Interviewer: This site on an HPr domain-containing protein from Eubacteriales poses a chemical problem: covering exposed hydrophobic side chains while satisfying the polar groups beside them.

The target is MLTVTILLDSVEKVQRFVSTISKYSCGFDVESGYSCVDGKSLVGLFSLDISKPLQLTINDGEGEIEDVLRDIQEFMEY

The starting minibinder, 77 residues long, is SYEAERAEVFAFYNDLMYEIKQSLKKPGVTEEDYEFLIRLLEMLRSLLKPFSPEKVKKVEDLIAETKRMLGEHKANN

A model of the two together, with the target as the first chain:
């Protein structure tokens, strides 16, 4: 389990993020305040306040984690 | 490029239309849910306008259907 901060503050970023992570079998939970949605769900993500940083939790990502982090680097905030 | 952007918008259309239709089938859809889904469809329509009048029409049909469902929901509450 790994948690990182992402910013998906446009429709294009949400689209690219979901497209990017959908090929991985691991779990993706995205949180904002008290809300938590499936990171692979477009409707879910758009229900959050995407103008603010979001907390992404990657579950069961052994073997895939380096590839996932490389692919989502453009969305990450440090 | 235009063709890469078009392909991305069409993939987005396919995925979002599917998820919205599934959301509309769930029990317990609220007035706020209907209004939210209509806003998503309106955003999708705007993205499609430069690329596909055919897909714009399909989105407009679903907007109309969703608005009818919202009206029926309001009448029952």

What holds them together?

Designer: All structures and outcomes here come from computation, not measurement. Binder helix 1 lays F12 and L16 against the site, and helix 2 adds F36, L40 and M43. Together they cover target V11, L42, V43 and F46, while binder E8 and E19 supply hydrogen bonds.

Interviewer: Binder E19 hydrogen-bonds to target S41 and the backbone of L42 and V43. How does E19T look for binding?

Designer: Poor; predicted binding deteriorates sharply, and no reliable pose emerges. Threonine is uncharged and probably too short to reach those groups.

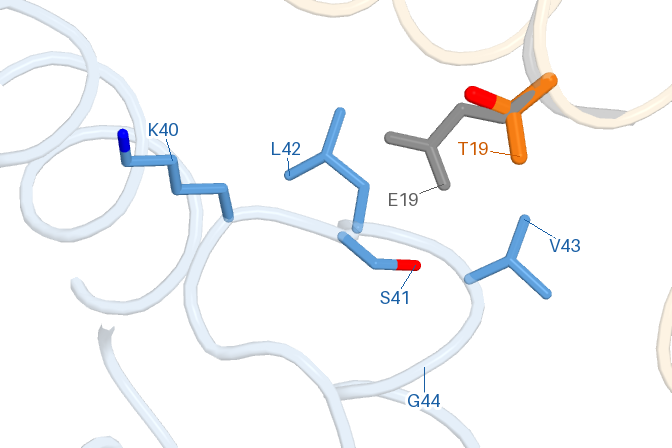
E19T overlaid on the earlier pose, with the old side chain gray, the new one orange, and target K40 through G44 blue. Only one of the repeated predictions is pictured each time, with dashes for its possible hydrogen bonds; a bond that most other predictions lack is treated as absent in the text.

Interviewer: Binder F36 rests against target F46 and S47, while D33 and P53 make no steady contact. Is D33F+F36V+P53D an improvement over the start?

Designer: No, it's predicted to be a long step backward, with no dependable placement. Losing the ring at 36 may uncover target F46, but the three effects can't be separated.

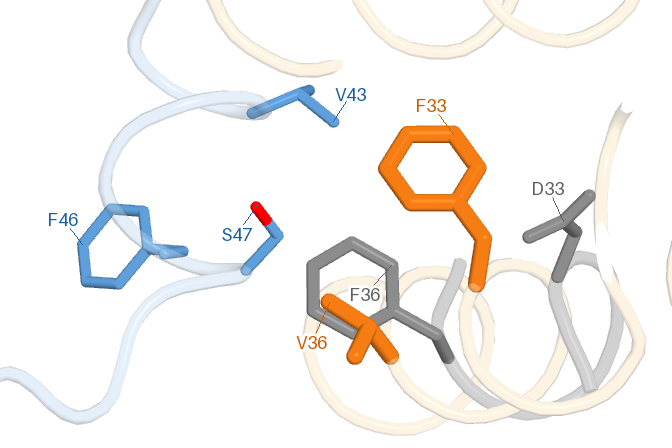
F36V and D33F, with target V43, F46 and S47.

Interviewer: Binder F12 touches target V11, Q15, L42 and F46. Any binding penalty from F12L?

Designer: None predicted, and no bonus either, so the start remains the current lead. Leucine keeps only target Q15 and L42. Binder D15 gains contacts with both, including a hydrogen bond to Q15, which may compensate.

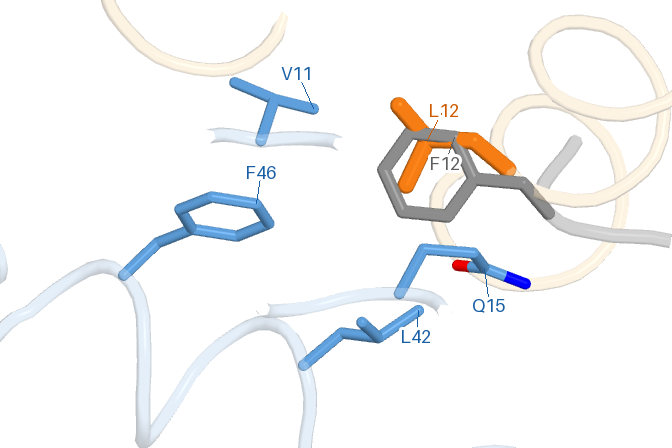
F12L, with target V11, Q15, L42 and F46.

Interviewer: Binder I20 just grazes target V43. Does binding survive I20W intact?

Designer: No, it weakens greatly in the model, and the pose becomes uncertain. There is probably no room for tryptophan's double ring.

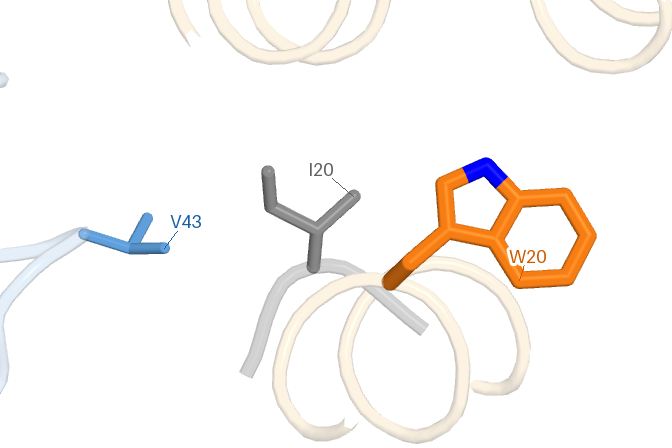
I20W overlaid on the earlier pose, with target V43.

Interviewer: Binder E8 has a backbone hydrogen bond with target Q15. Characterise the outcome of E8N+F12R+I20V, which also changes the ring on target L42 and the residue grazing V43.

Designer: Severely impaired predicted binding, without a convincing complex. Arginine's charge on a hydrophobic patch is a plausible cause, though it isn't isolated.

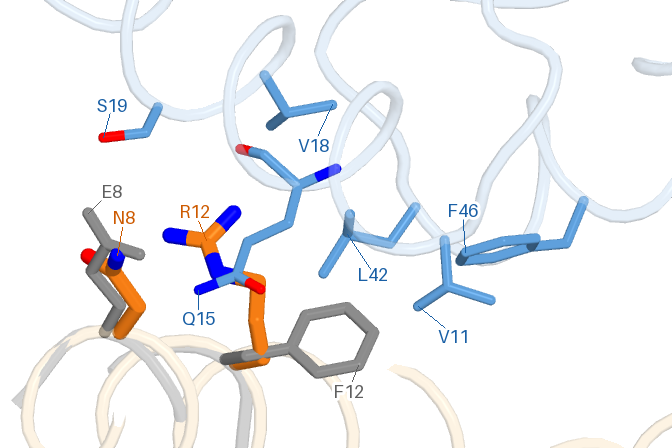
F12R and E8N overlaid on the earlier pose, with target V11, Q15, L42 and F46.

Interviewer: Binder L40 lies against target V43 and F46. How does F12Y+E19W+L40Y look, replacing it along with that ring and the hydrogen-bonding glutamate?

Designer: Poor; computed binding falls steeply, and no pose is trustworthy. Three larger side chains may crowd the interface, and the carboxylate is gone.

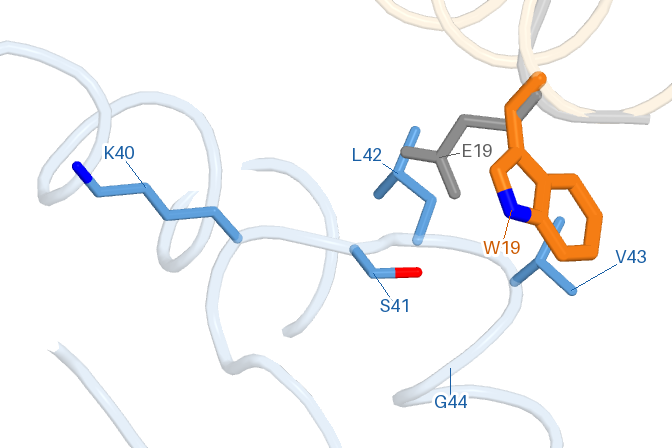
E19W overlaid on the earlier pose, with target K40 through G44.

Interviewer: Binder Y18 has no steady contact with the target. Is Y18E an improvement?

Designer: Yes, a predicted improvement, and it becomes the current lead. E18 makes no steady contact either, so contacts don't explain the gain. Glutamate may simply suit an exposed helical position.

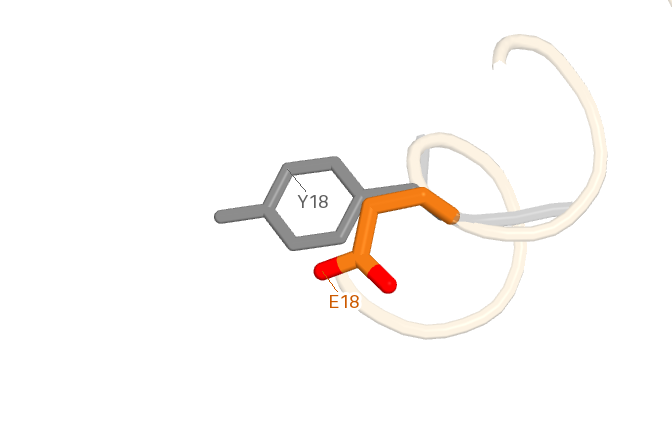
Y18E, with no target residue near enough to draw.

Interviewer: Binder F12 spans target V11, Q15, L42 and F46, binder D15 brushes L42, and binder K58 has no stable contact. Any penalty from F12L+D15Q+K58A?

Designer: None; it's a predicted bonus, and all three carry forward into the current lead. Binder L12 and Q15 both sit against target L42, while binder M43 loses target V11. No single substitution can take the credit.

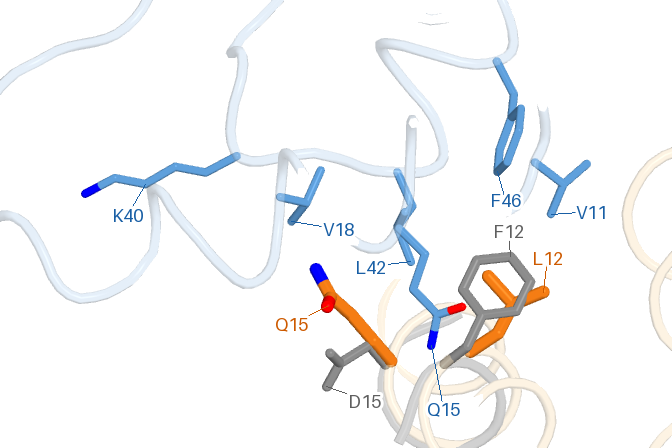
F12L and D15Q, with target V11, Q15, K40, L42 and F46.

Interviewer: Binder M43 now leans on target F46. Does binding survive M43V intact?

Designer: No, it's expected to weaken drastically, with no settled pose. Short, branched valine probably lacks methionine's reach, and it is less suited to a helix.

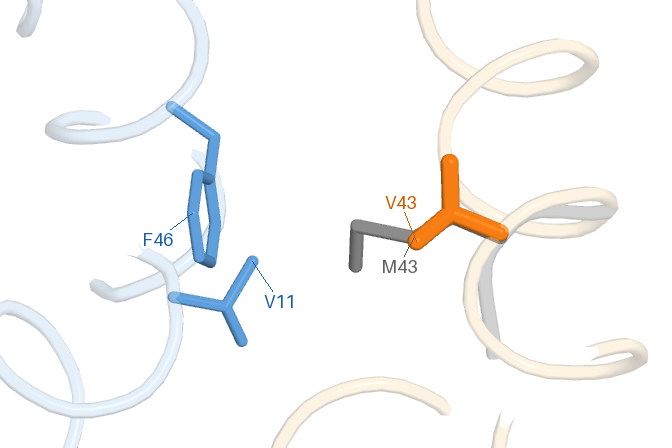
M43V, with target V11 and F46.

Interviewer: Binder L12 and Q15 contact target L42, and binder S23 skims target V43. Characterise L12F+Q15N+S23H.

Designer: Essentially unchanged predicted binding, so the current lead stays. F12 regains target V11, Q15 and F46, but N15 and H23 make only glancing contact, and binder E8 loses its hydrogen bond. Gains and losses may cancel.

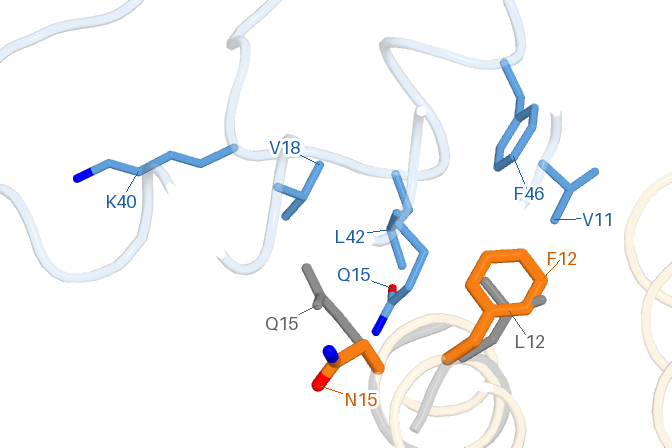
L12F and Q15N, with target V11, Q15, K40, L42 and F46.

Interviewer: Binder L16 nestles against target L42. How does L16A look?

Designer: Poor; modelled binding deteriorates badly, and the binder can't be placed reliably. Alanine's lone methyl group likely leaves a gap beside L42.

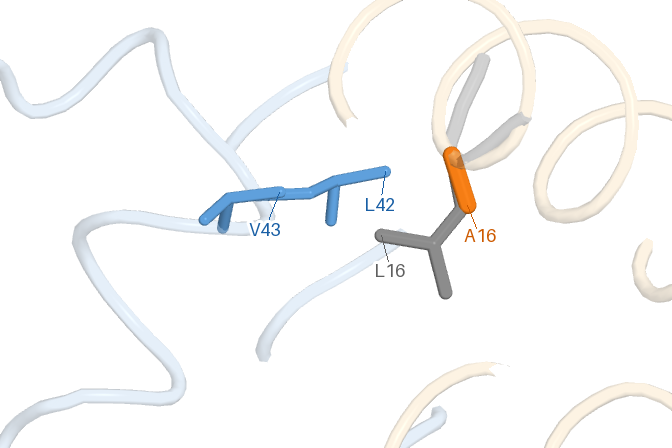
L16A, with target L42 and V43.

Interviewer: Binder Q15 also touches target L42. Is Q15D an improvement over the current lead?

Designer: No, it's predicted to be on par, and isn't kept. Aspartate hydrogen-bonds to target Q15 as binder E8 loses its bond there. Binder L12 picks up target Q15, and binder L37 picks up target V43. This suggests glutamine alone doesn't explain the earlier triple substitution's gain.

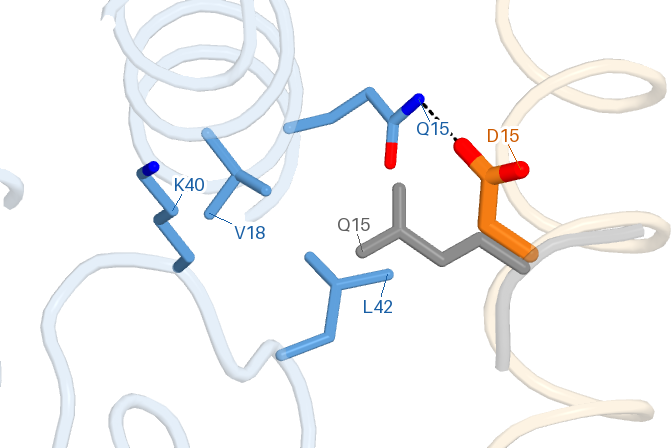
Binder Q15D, with target Q15, V18, K40 and L42.

Interviewer: Any penalty from Q15Y, at that same binder position beside target L42?

Designer: Yes, a heavy predicted penalty, with no credible pose. A position that accepts glutamine or aspartate may be too cramped for a rigid aromatic ring.

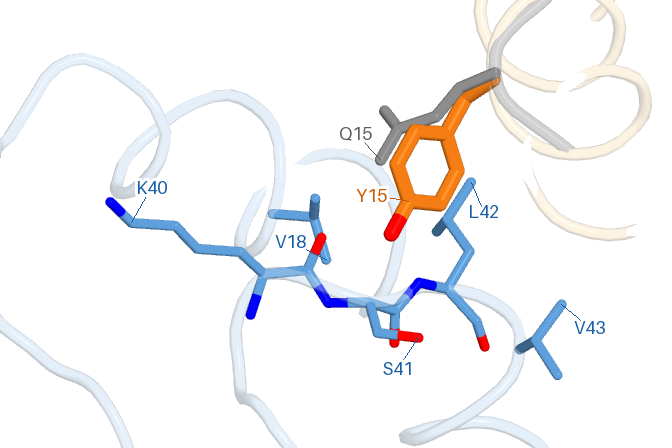
Q15Y overlaid on the earlier pose, with target V18 and K40 through V43.

Interviewer: Binder L37 only brushes target V43. Does binding survive L37I intact?

Designer: No, predicted binding weakens greatly. I37 has no steady target contact, binder E8 loses its hydrogen bond, and binder M43 trades target F46 for V11. Branching nearer the backbone may shift how helix 2 sits.

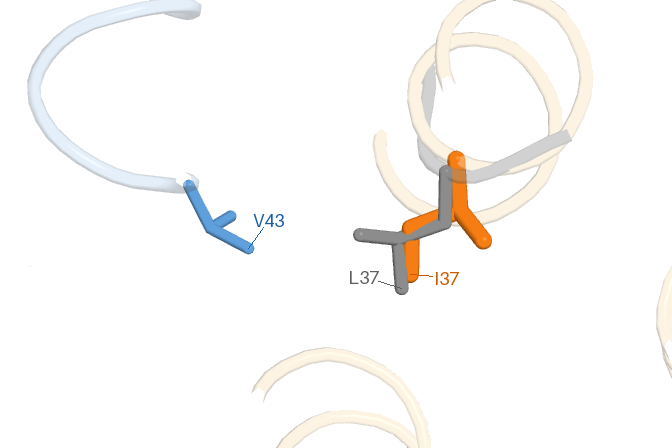
L37I, with target V43.

Interviewer: Binder E19 still hydrogen-bonds to target S41 and the backbone of L42 and V43. Characterise E19V.

Designer: Strongly impaired binding in the prediction, with no clear placement. Valine's side chain can't form those bonds. As with threonine, the likely loss is a carboxylate long enough to reach them.

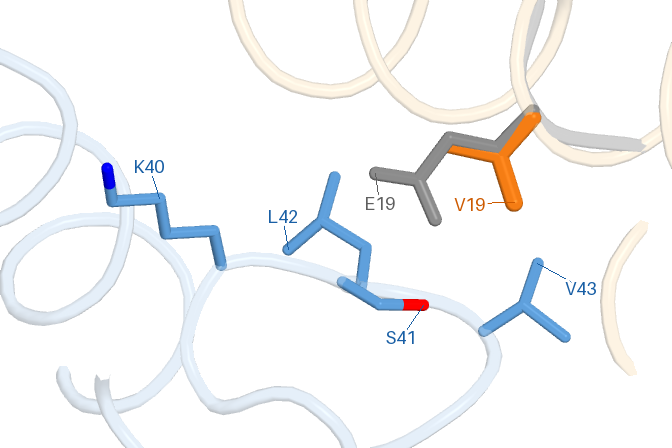
E19V overlaid on the earlier pose, with target K40 through V43.

Interviewer: Binder L12 contacts only target L42. How does L12F look by itself?

Designer: Promising: predicted binding improves, making this design the current lead. The ring reaches target V11, Q15, L42 and F46, and binder M43 regains V11. Broader coverage probably helps, although leucine matches phenylalanine in the starting design, so the advantage depends on context. It also suggests that Q15N, S23H or both offset the ring's benefit in that combined design.

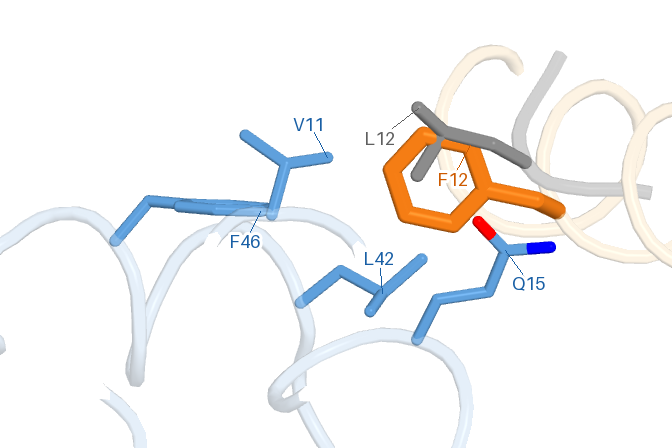
L12F, with target V11, Q15, L42 and F46.

Interviewer: With binder F12 back on that patch, is F12Y an improvement?

Designer: No, it's a large computed step backward, leaving the pose in doubt. The added hydroxyl may clash, or be buried without a hydrogen-bond partner.

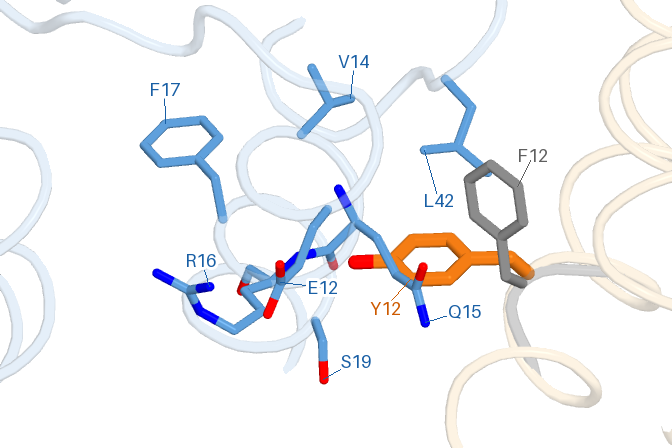
F12Y overlaid on the earlier pose, with target residues including V14, Q15, S19 and L42.

Interviewer: Which design comes out best overall?

Designer: The one carrying D15Q+Y18E+K58A, with phenylalanine at 12. It is predicted to bind far better than the start, through a confidently modelled interface where binder Q15 also hydrogen-bonds to the backbone of target K40.

Its sequence is SYEAERAEVFAFYNQLMEEIKQSLKKPGVTEEDYEFLIRLLEMLRSLLKPFSPEKVKAVEDLIAETKRMLGEHKANN

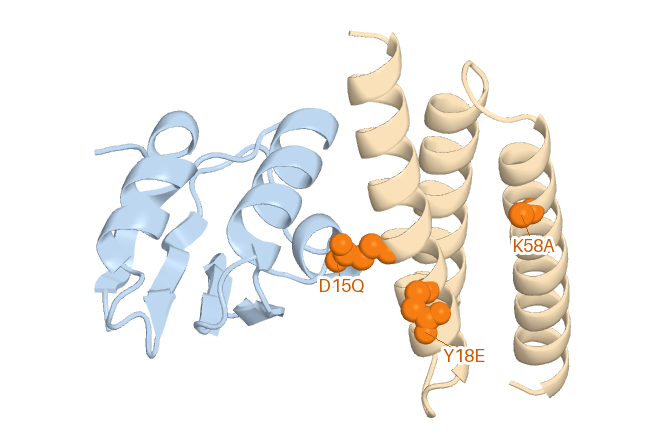
The whole final complex, with the target pale blue, the binder pale orange, and side chains differing from the start as orange spheres.

Interviewer: What does this target want from a binder?

Designer: The predictions favor a polar anchor beside closely fitted hydrophobic side chains. The anchor is binder E19, bonding to target S41 and the backbone of L42 and V43. Binder F12 and L16 cover target L42, with the ring extending to V11 and F46. From helix 2, binder F36, L40 and a long, flexible M43 gather around target F46, though the evidence for F36 and L40 comes only from contacts and combined substitutions.

Around that core, they favor glutamine or aspartate at binder position 15, glutamate at 18 and leucine at 37. They disfavor replacing E19, shortening L16 or M43, adding a hydroxyl to F12, and putting bulky aromatics at 15 or 20.